# Tuning a helical minibinder against UPF0235 protein EKL02_04625

The binder covers a patch of β-strands and adjoining loops on the target, UPF0235 protein EKL02_04625 from Burkholderiales. This surface is largely polar and rich in basic side chains. All structures and effects on binding described here are computed, and none has been checked by experiment.

Target sequence: MSRKEGKPATACLRLQVQVMPNAKRTGVAGMHGDALKIRLQAQPVEGKANEALVRFVADALALPKSAVAVSHGATSRRKLLEIVAPGMTTESVREALLARANAE

Starting binder, 67 residues: GLEEAEEVLRAHTEFEKRVSRALNRILARGGVSEETEEMIVAIESSLFSVGLFLIERRDEIERRENQ

Predicted structure:
């Protein structure tokens, strides 16, 4: 087992989101400033919205749930996600999620 | 140092959490004007921006100490 010096694996992307709970359907609702607006069917109960958000984003990017985490703003509608998505940028992730809104 | 940066970030995060929960209770009761809702969003955005600054600062200090 060898250790690599340095860690380019901190290709951990940070994505700002604005969560809108209690929606009829989960989906991307566009941008608000620098934040991606995401509607969630989840109730605004502490923890449930975060779980639904992580699941939605991971599924949309074809990533395991462990690749997506709420790193800041867990009790706020404005949240910071950390996403491990090798080969992507924050911009490409945002574009992929916005494309999903159009396809719905 | 890193310990101080982490302590500041932790304190801000706790403060932001308390404020956010209070604002959520206000919004949940209803009867809030559109202007007041916009003010609440602005408050949350400002707190979030300070949090981002502290996160980036902590990351910068950590990188310097790991060289």
């Amino acid at each position: 087992m060898s250790r690599k010096e340095g860690k380019p694996a901190t290709a951990c992307l940070r994505l700002q989101v604005q969560v809108m709970p209690n929606a009829k359907r989960t989906g991307v609702a566009g941008m608000h400033g620098d934040a991606l607006k995401i509607r969630l069917q989840a109730q605004p109960v502490e923890g449930k919205a975060n779980e639904a958000l992580v699941r939605f984003v991971a599924d949309a990017l074809a990533l395991p749930k462990s690749a997506v985490a709420v790193s800041h703003g867990a009790t706020s509608r404005r949240k910071l996600l950390e996403i491990v998505a090798p080969g992507m940028t924050t911009e490409s992730v945002r574009e992929a999620l916005l494309a999903r809104a159009n396809a719905e | 140092g890193l310990e101080e940066a982490e302590e500041v970030l932790r304190a801000h995060t706790e403060f932001e959490k308390r404020v956010s929960r209070a604002l959520n209770r206000i919004l949940a009761r209803g009867g809030v004007s559109e202007e007041t809702e916009e003010m609440i969003v602005a408050i949350e955005s400002s707190l979030f921006s300070v949090g981002l600054f502290l996160i980036e600062r902590r990351d910068e200090i950590e990188r310097r100490e790991n060289q």

At the start, the binder's first helix runs past target His72, Thr75 and Ser76. Its second helix lays Phe48 and Leu52 against target Leu80 and forms salt bridges with target Arg14 and Arg77. Each candidate carries a few swaps in the binder and is compared with the incumbent, the best design so far, from which it is made.

## Asn24→Leu and Phe48→Tyr

Asn24, in the first helix, hydrogen-bonds to the backbone of target Thr75. Phe48, in the second, rests against target Gln16, His72, Arg78, Lys79 and Leu80. The candidate ranks far lower and is dropped.

No reliable binding arrangement emerges. Leucine cannot make the hydrogen bond, and tyrosine's hydroxyl may fit poorly in a crowded site, so either swap could be responsible.

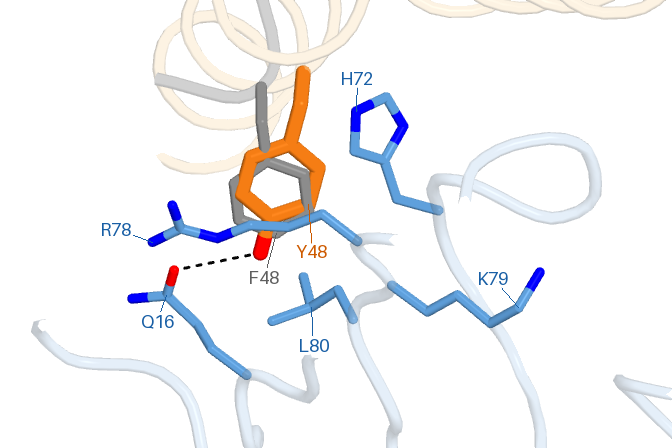
Phe48→Tyr beside target Gln16, His72, Arg78, Lys79 and Leu80, with the old side chain gray, the new one orange and target residues blue. Only one of the repeated predictions is pictured each time, with dashes for its possible hydrogen bonds; only those that persist from model to model count as bonds in the text.

## Ser45→Asp and Arg64→Glu

Ser45, in the second helix, only grazes target Arg78, while Arg64 has no lasting contact. The pair is predicted to boost binding greatly, and this candidate becomes the incumbent.

Asp45 forms a salt bridge with target Arg78 and both packs against and hydrogen-bonds to target His32. Binder Glu37 also gains a salt bridge with target Arg77. The new carboxylate at 45 is the likeliest cause, although Glu64, still without a partner, may help by making the binder more negative.

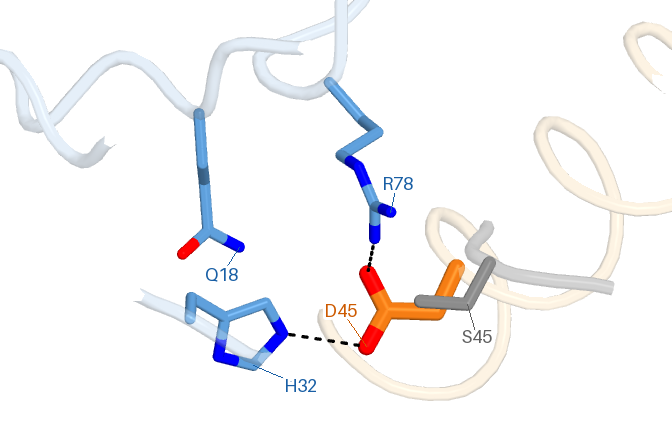
Ser45→Asp with target Gln18, His32 and Arg78.

## Ile55→Met and Asp59→Pro

Further along the second helix, Ile55 leans on target His72 and Asp59 pairs with target Arg14. These swaps are predicted to impair binding severely, so the incumbent stays.

The model cannot place the binder with confidence. Proline removes the negative charge and tends to break helices, which could account for the result whatever methionine does.

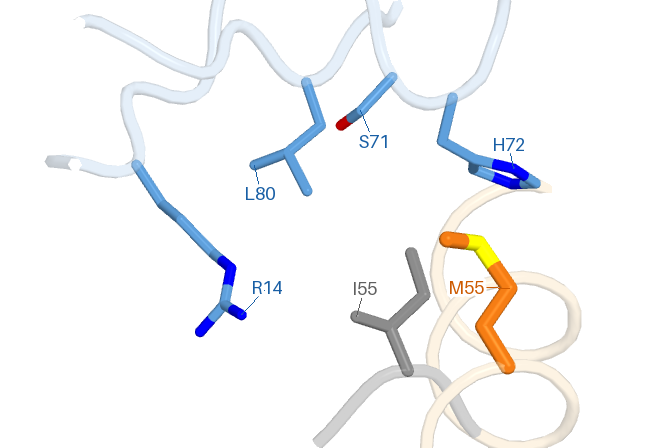
Ile55→Met near target Arg14, Ser71, His72 and Leu80.

## Val50→Met and Asp59→Glu

Val50 sits in the second helix without a regular target contact, and Asp59 holds the salt bridge to target Arg14. The candidate ranks higher, and both swaps are carried forward.

Glu59 keeps the bridge, and Met50 stays off the interface. Binder Leu27 now packs against target Arg77, while Thr13 and Glu16 lose their packing on target His72, and Ser20 its packing on target Thr75. These shifts do not clearly explain the gain, though glutamate's longer reach and greater helix preference may contribute.

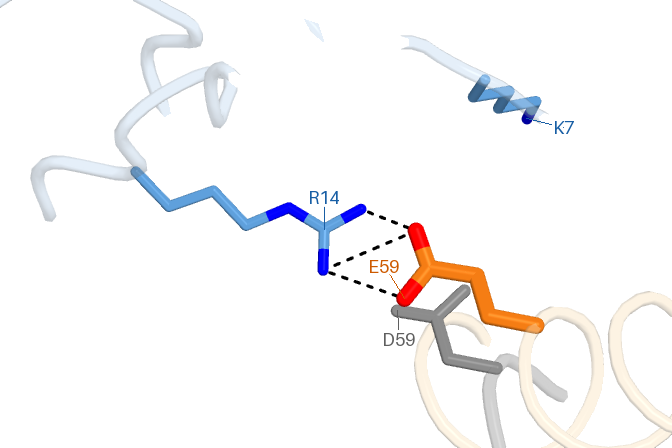
Asp59→Glu with target Lys7 and Arg14.

## Glu44→Lys and Leu52→Tyr

Glu44, in the second helix, lies against target Arg77 and forms a salt bridge with it. Leu52 lightly touches target Gln16 and Leu80. Together the swaps are predicted to diminish binding sharply, and neither is kept.

The complex has no dependable modeled geometry. Lysine probably turns attraction to the arginine into repulsion, and tyrosine may be too bulky for position 52.

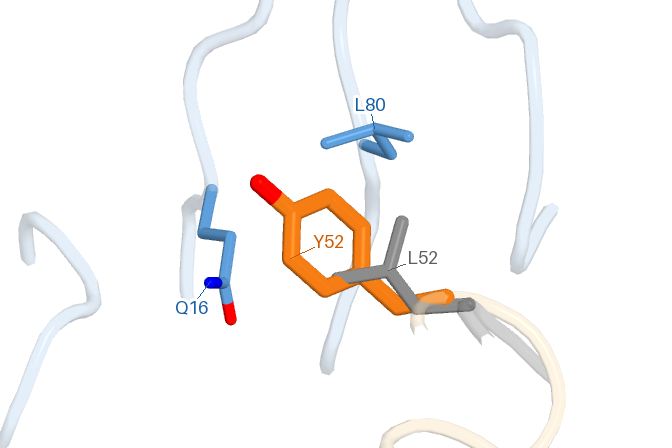
Leu52→Tyr beside target Gln16 and Leu80.

## Thr13→His and Glu44→Tyr

Thr13, in the first helix, brushes target His72, and Glu44 is paired with target Arg77. This candidate ranks well below the incumbent and is set aside.

His13 remains marginal. Tyr44 packs against target Ser76 and Arg77 but cannot form the salt bridge, and binder Ser20 loses its hydrogen bonds to target Thr75. Aromatic packing appears to be a poor substitute for these polar links.

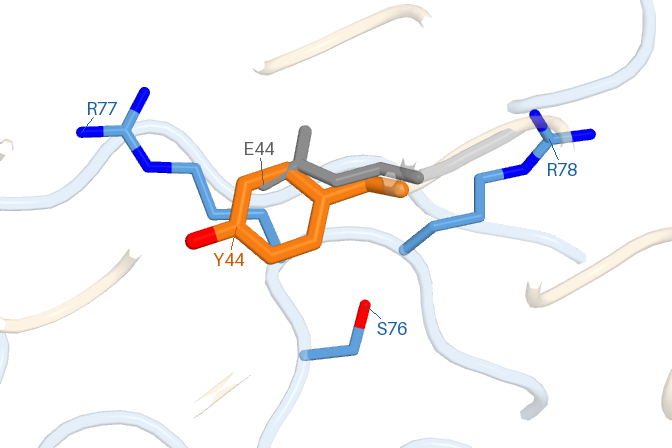
Glu44→Tyr with target Ser76, Arg77 and Arg78.

## Val41→Glu, Ser46→Arg and Gly51→Thr

All three positions lie in the second helix. Val41 skims target Gln18, His32 and Arg77, Ser46 has no consistent contact, and Gly51 just reaches target His72. The combination is predicted to improve binding and becomes the incumbent.

Glu41 hydrogen-bonds to target Gln18 and packs against His32, Thr51 meets target His72, and Arg46 finds no partner. Binder Ser20 and Leu52 regain packing on target Thr75 and Leu80, respectively. In exchange, binder Glu16 and Phe48 lose contacts with target His72, Leu27 eases off target Arg77, and Arg58 comes close to the like charge of target Arg14. The fuller contacts at 41 and 51 plausibly outweigh these costs.

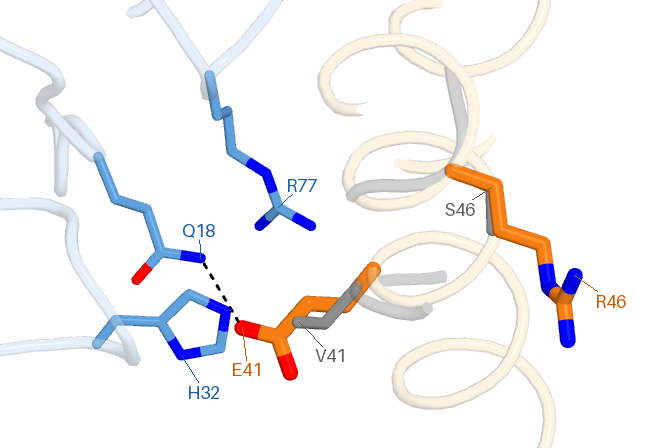
Val41→Glu and Ser46→Arg with target Gln18, His32 and Arg77.

## Ser20→Arg and Glu44→Asp

Ser20, in the first helix, fits against target Thr75 and Ser76, while Glu44 bridges to neighboring target Arg77. A much lower ranking follows, leaving the incumbent in place.

No trustworthy docked structure is obtained. Arginine may be too large for the space serine occupies, and aspartate, though still acidic, may be too short at 44.

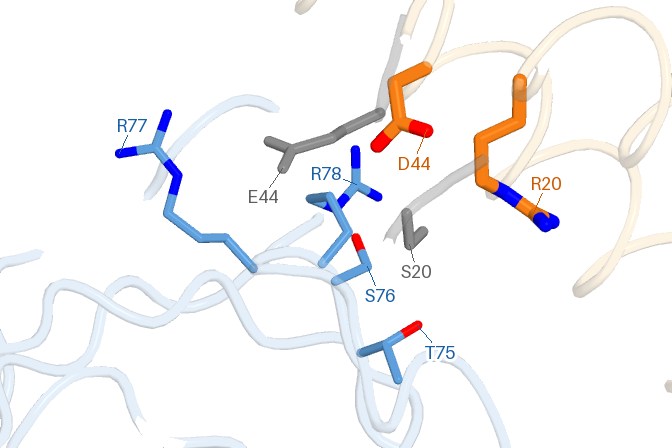
Glu44→Asp and Ser20→Arg beside target Thr75, Ser76, Arg77 and Arg78.

## Leu27→Gln, Glu41→Val and Ile55→Val

Leu27, in the first helix, makes slight contact with target Arg77. Glu41 engages target Gln18 and His32, and Ile55 rests on target His72. The swaps are predicted to impair binding and are not adopted.

Gln27 stays peripheral, Val41 loses the hydrogen bond, and Val55 packs against target Arg14 instead of His72. The reversal at 41 is consistent with glutamate having helped earlier, but the change at 55 may matter too.

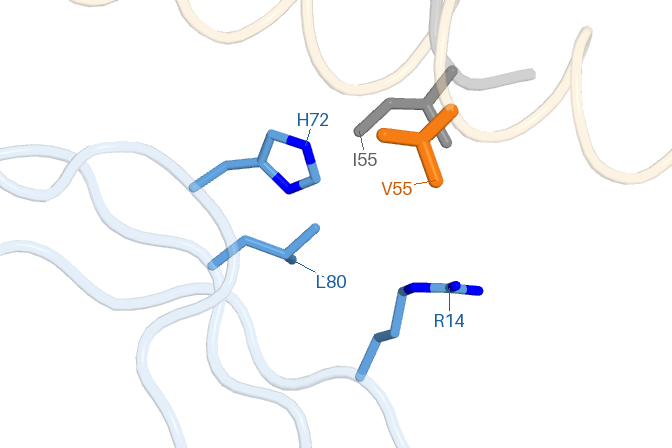
Ile55→Val with target Arg14, His72 and Leu80.

## Leu9→Tyr, Leu27→Ile and Glu41→Gly

In the first helix, Leu9 and Leu27 graze target His72 and Arg77, respectively. Glu41 supplies the hydrogen bond to target Gln18. This set is predicted to diminish binding substantially and is discarded.

Tyr9 gains packing and a hydrogen bond with target His72, while Ile27 changes little. Glycine gives up the contacts with target Gln18 and His32 and may loosen the helix, a likely source of the loss.

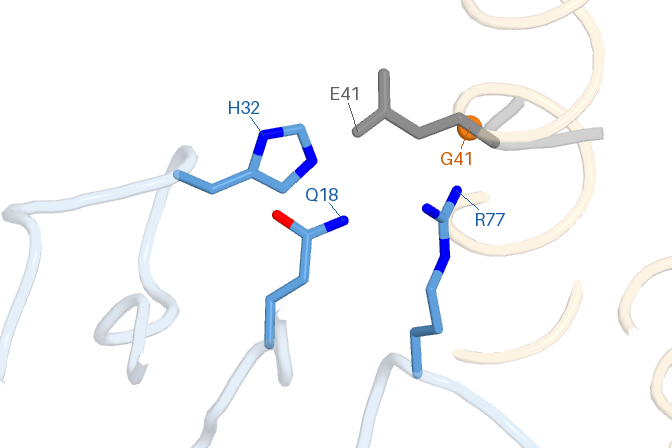
Glu41→Gly near target Gln18, His32 and Arg77.

## Ile40→Phe and Leu52→Asn

Ile40, in the second helix, is at the fringe of target Arg77, and Leu52 packs against target Leu80. The candidate ranks far lower, and the incumbent holds.

Phe40 adds no firm contact, and Asn52 only brushes target Gln16 and Leu80. Binder Ile55 picks up target Arg14, but Glu37 loses its salt bridge, and Glu41 and Glu44 lose packing. A polar amide probably suits the hydrophobic Leu80 poorly.

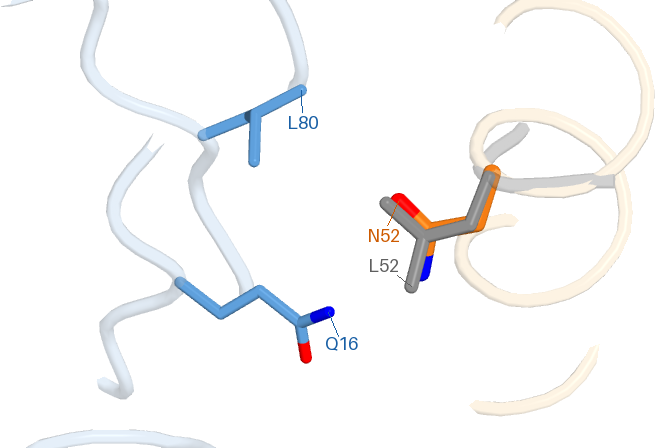
Leu52→Asn beside target Gln16 and Leu80.

## Leu9→Tyr and Leu52→Phe

Leu9 has a faint contact with target His72, and Leu52 sits on target Leu80. These swaps are predicted to impair binding heavily and are left behind.

Tyr9 again hydrogen-bonds to and packs against target His72, and Phe52 still meets target Leu80. Binder Ser20 loses its packing on target Thr75, while Arg58 moves away from target Arg14. The contacts do not account for so large a drop, though the bulkier rings may shift how the helices sit.

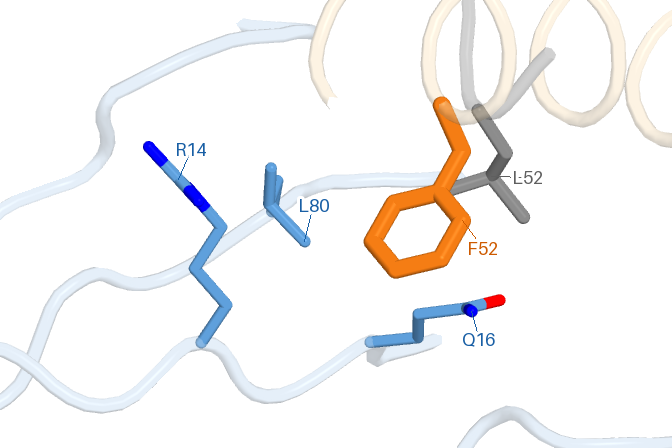
Leu52→Phe with target Arg14, Gln16 and Leu80.

## Lys17→Arg, Ser20→Thr and Glu37→Asp

In the first helix, Lys17 packs against target Thr75, and Ser20 against Thr75 and Ser76. Glu37, in the second, pairs with target Arg77. The candidate ranks about level with the incumbent, which is retained.

Arg17 largely withdraws from target Thr75, whereas Thr20 hydrogen-bonds to that residue's backbone and side chain. Asp37 preserves the salt bridge. These conservative swaps seem to be tolerated or to offset one another.

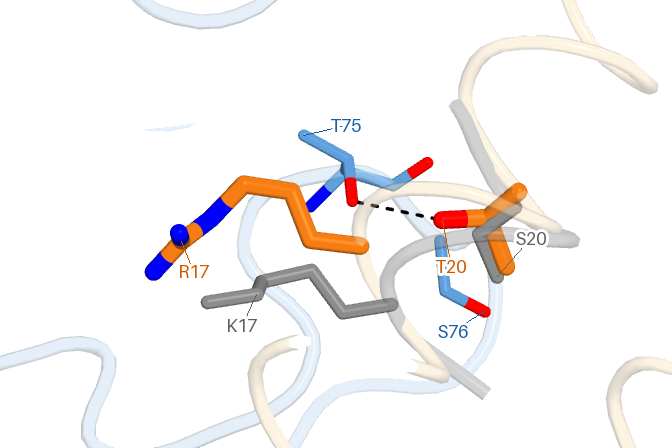
Ser20→Thr and Lys17→Arg beside target Thr75 and Ser76.

## Glu16→Lys and Ile55→Glu

Glu16, in the first helix, lightly contacts target Gly73, Thr75 and Ser76, and Ile55 covers target His72. The pair is predicted to diminish binding greatly and is not carried forward.

The binder's placement becomes uncertain. Lysine adds positive charge near a basic surface, and glutamate replaces a hydrophobic packing group with a charged one. Either could be costly.

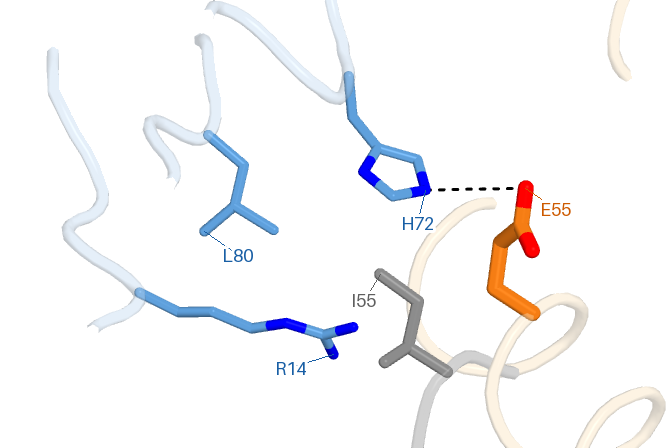
Ile55→Glu near target Arg14, His72 and Leu80.

## Glu41→Asn, Ile55→Val and Glu59→Arg

Along the second helix, Glu41 contacts target Gln18 and His32, Ile55 meets target His72, and Glu59 bridges to target Arg14. The resulting design ranks much lower, so the incumbent stands.

Asn41 and Val55, both shorter, make only glancing contacts. Arg59 puts a positive charge beside target Arg14, probably adding repulsion to the lost hydrogen bond and packing.

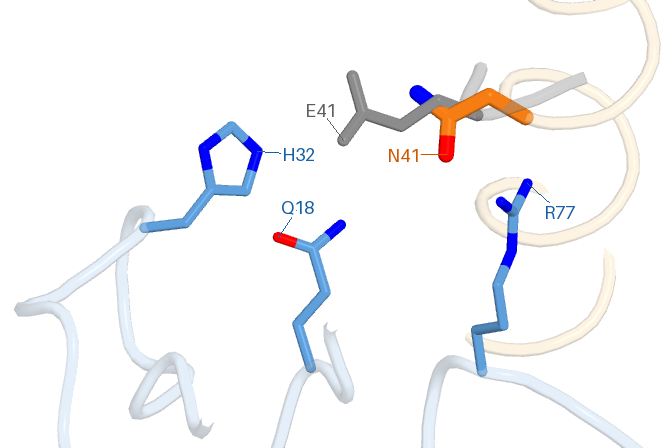
Glu41→Asn with target Gln18, His32 and Arg77.

## Glu41→Asp and Glu44→Phe

Glu41 reaches target Gln18 and His32, while Glu44, a helical turn away, holds target Arg77. The swaps are predicted to impair binding markedly and are rejected.

Asp41 pairs with target Arg77 instead of its former partners, and Phe44 packs against target Ser76. Binder Lys17, Ser20 and Arg21 all lose packing on this target loop. The relocated salt bridge apparently cannot replace what the two glutamates provide.

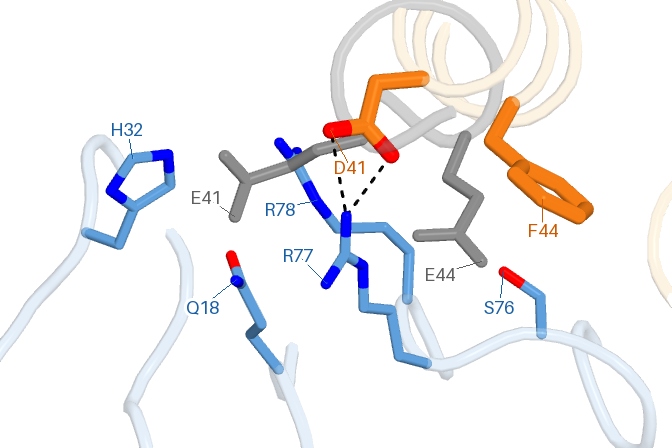
Glu44→Phe and Glu41→Asp with target Gln18, His32, Ser76, Arg77 and Arg78.

## Arg21→His and Glu41→Tyr

Arg21, in the first helix, forms a salt bridge with target Glu46 and lies against target Thr75. Glu41 contacts target Gln18 and His32. This candidate ranks far below the incumbent and is not kept.

His21 loses the bridge and scarcely reaches target Thr75. Tyr41 packs against target Arg77, perhaps displacing binder Glu37 and Glu44, which lose their salt bridge and packing there, respectively. Binder Lys17 also comes off target Thr75, so losses on both helices probably contribute.

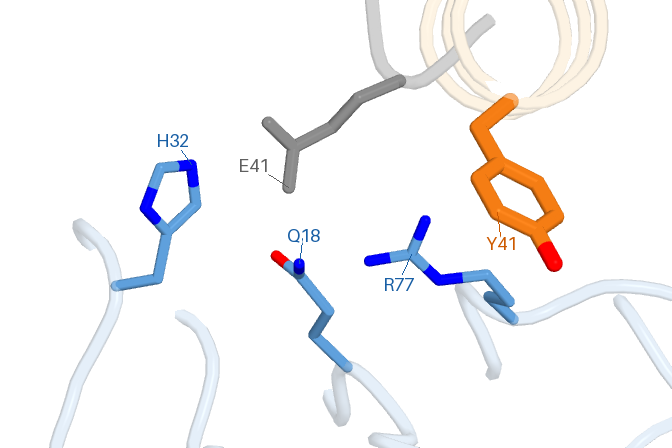
Glu41→Tyr beside target Gln18, His32 and Arg77.

## The resulting design

The best design overall carries Val41→Glu, Ser45→Asp, Ser46→Arg, Val50→Met, Gly51→Thr, Asp59→Glu and Arg64→Glu. It ranks far higher than the start, and its interface is modeled with confidence.

Final binder: GLEEAEEVLRAHTEFEKRVSRALNRILARGGVSEETEEMIEAIEDRLFSMTLFLIERREEIEREENQ

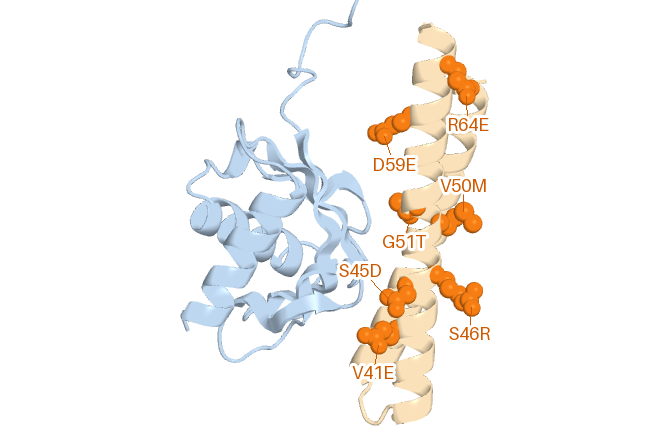
The final complex, with the target pale blue, the binder pale orange and side chains that differ from the start as orange spheres.

## What this target wants from a binder

The predictions favor a second helix that presents acidic side chains to the target's basic and polar residues. Binder Glu37 and Glu44 pair with target Arg77, Asp45 with Arg78 and His32, and Glu59 with Arg14, while Glu41 reaches Gln18 and His32. Length appears to matter at 41 and 44, whereas aspartate also makes the salt bridge at 37 and 59.

Between these charges, the models favor binder Phe48 and Leu52 against target Leu80, and Thr51 and Ile55 against target His72. On the first helix, they favor Lys17, a small hydroxyl side chain at 20, Arg21 and Asn24 along target Thr75, with Arg21 also pairing with target Glu46.

The features to avoid are positive charge at binder positions 44 and 59, aromatic rings at 41, 44 and 52, polar replacements at 52 and 55, a bulky residue at 20, and glycine at 41 or proline at 59. Every candidate combines several swaps, so these preferences are inferred from patterns in the predictions rather than established one position at a time.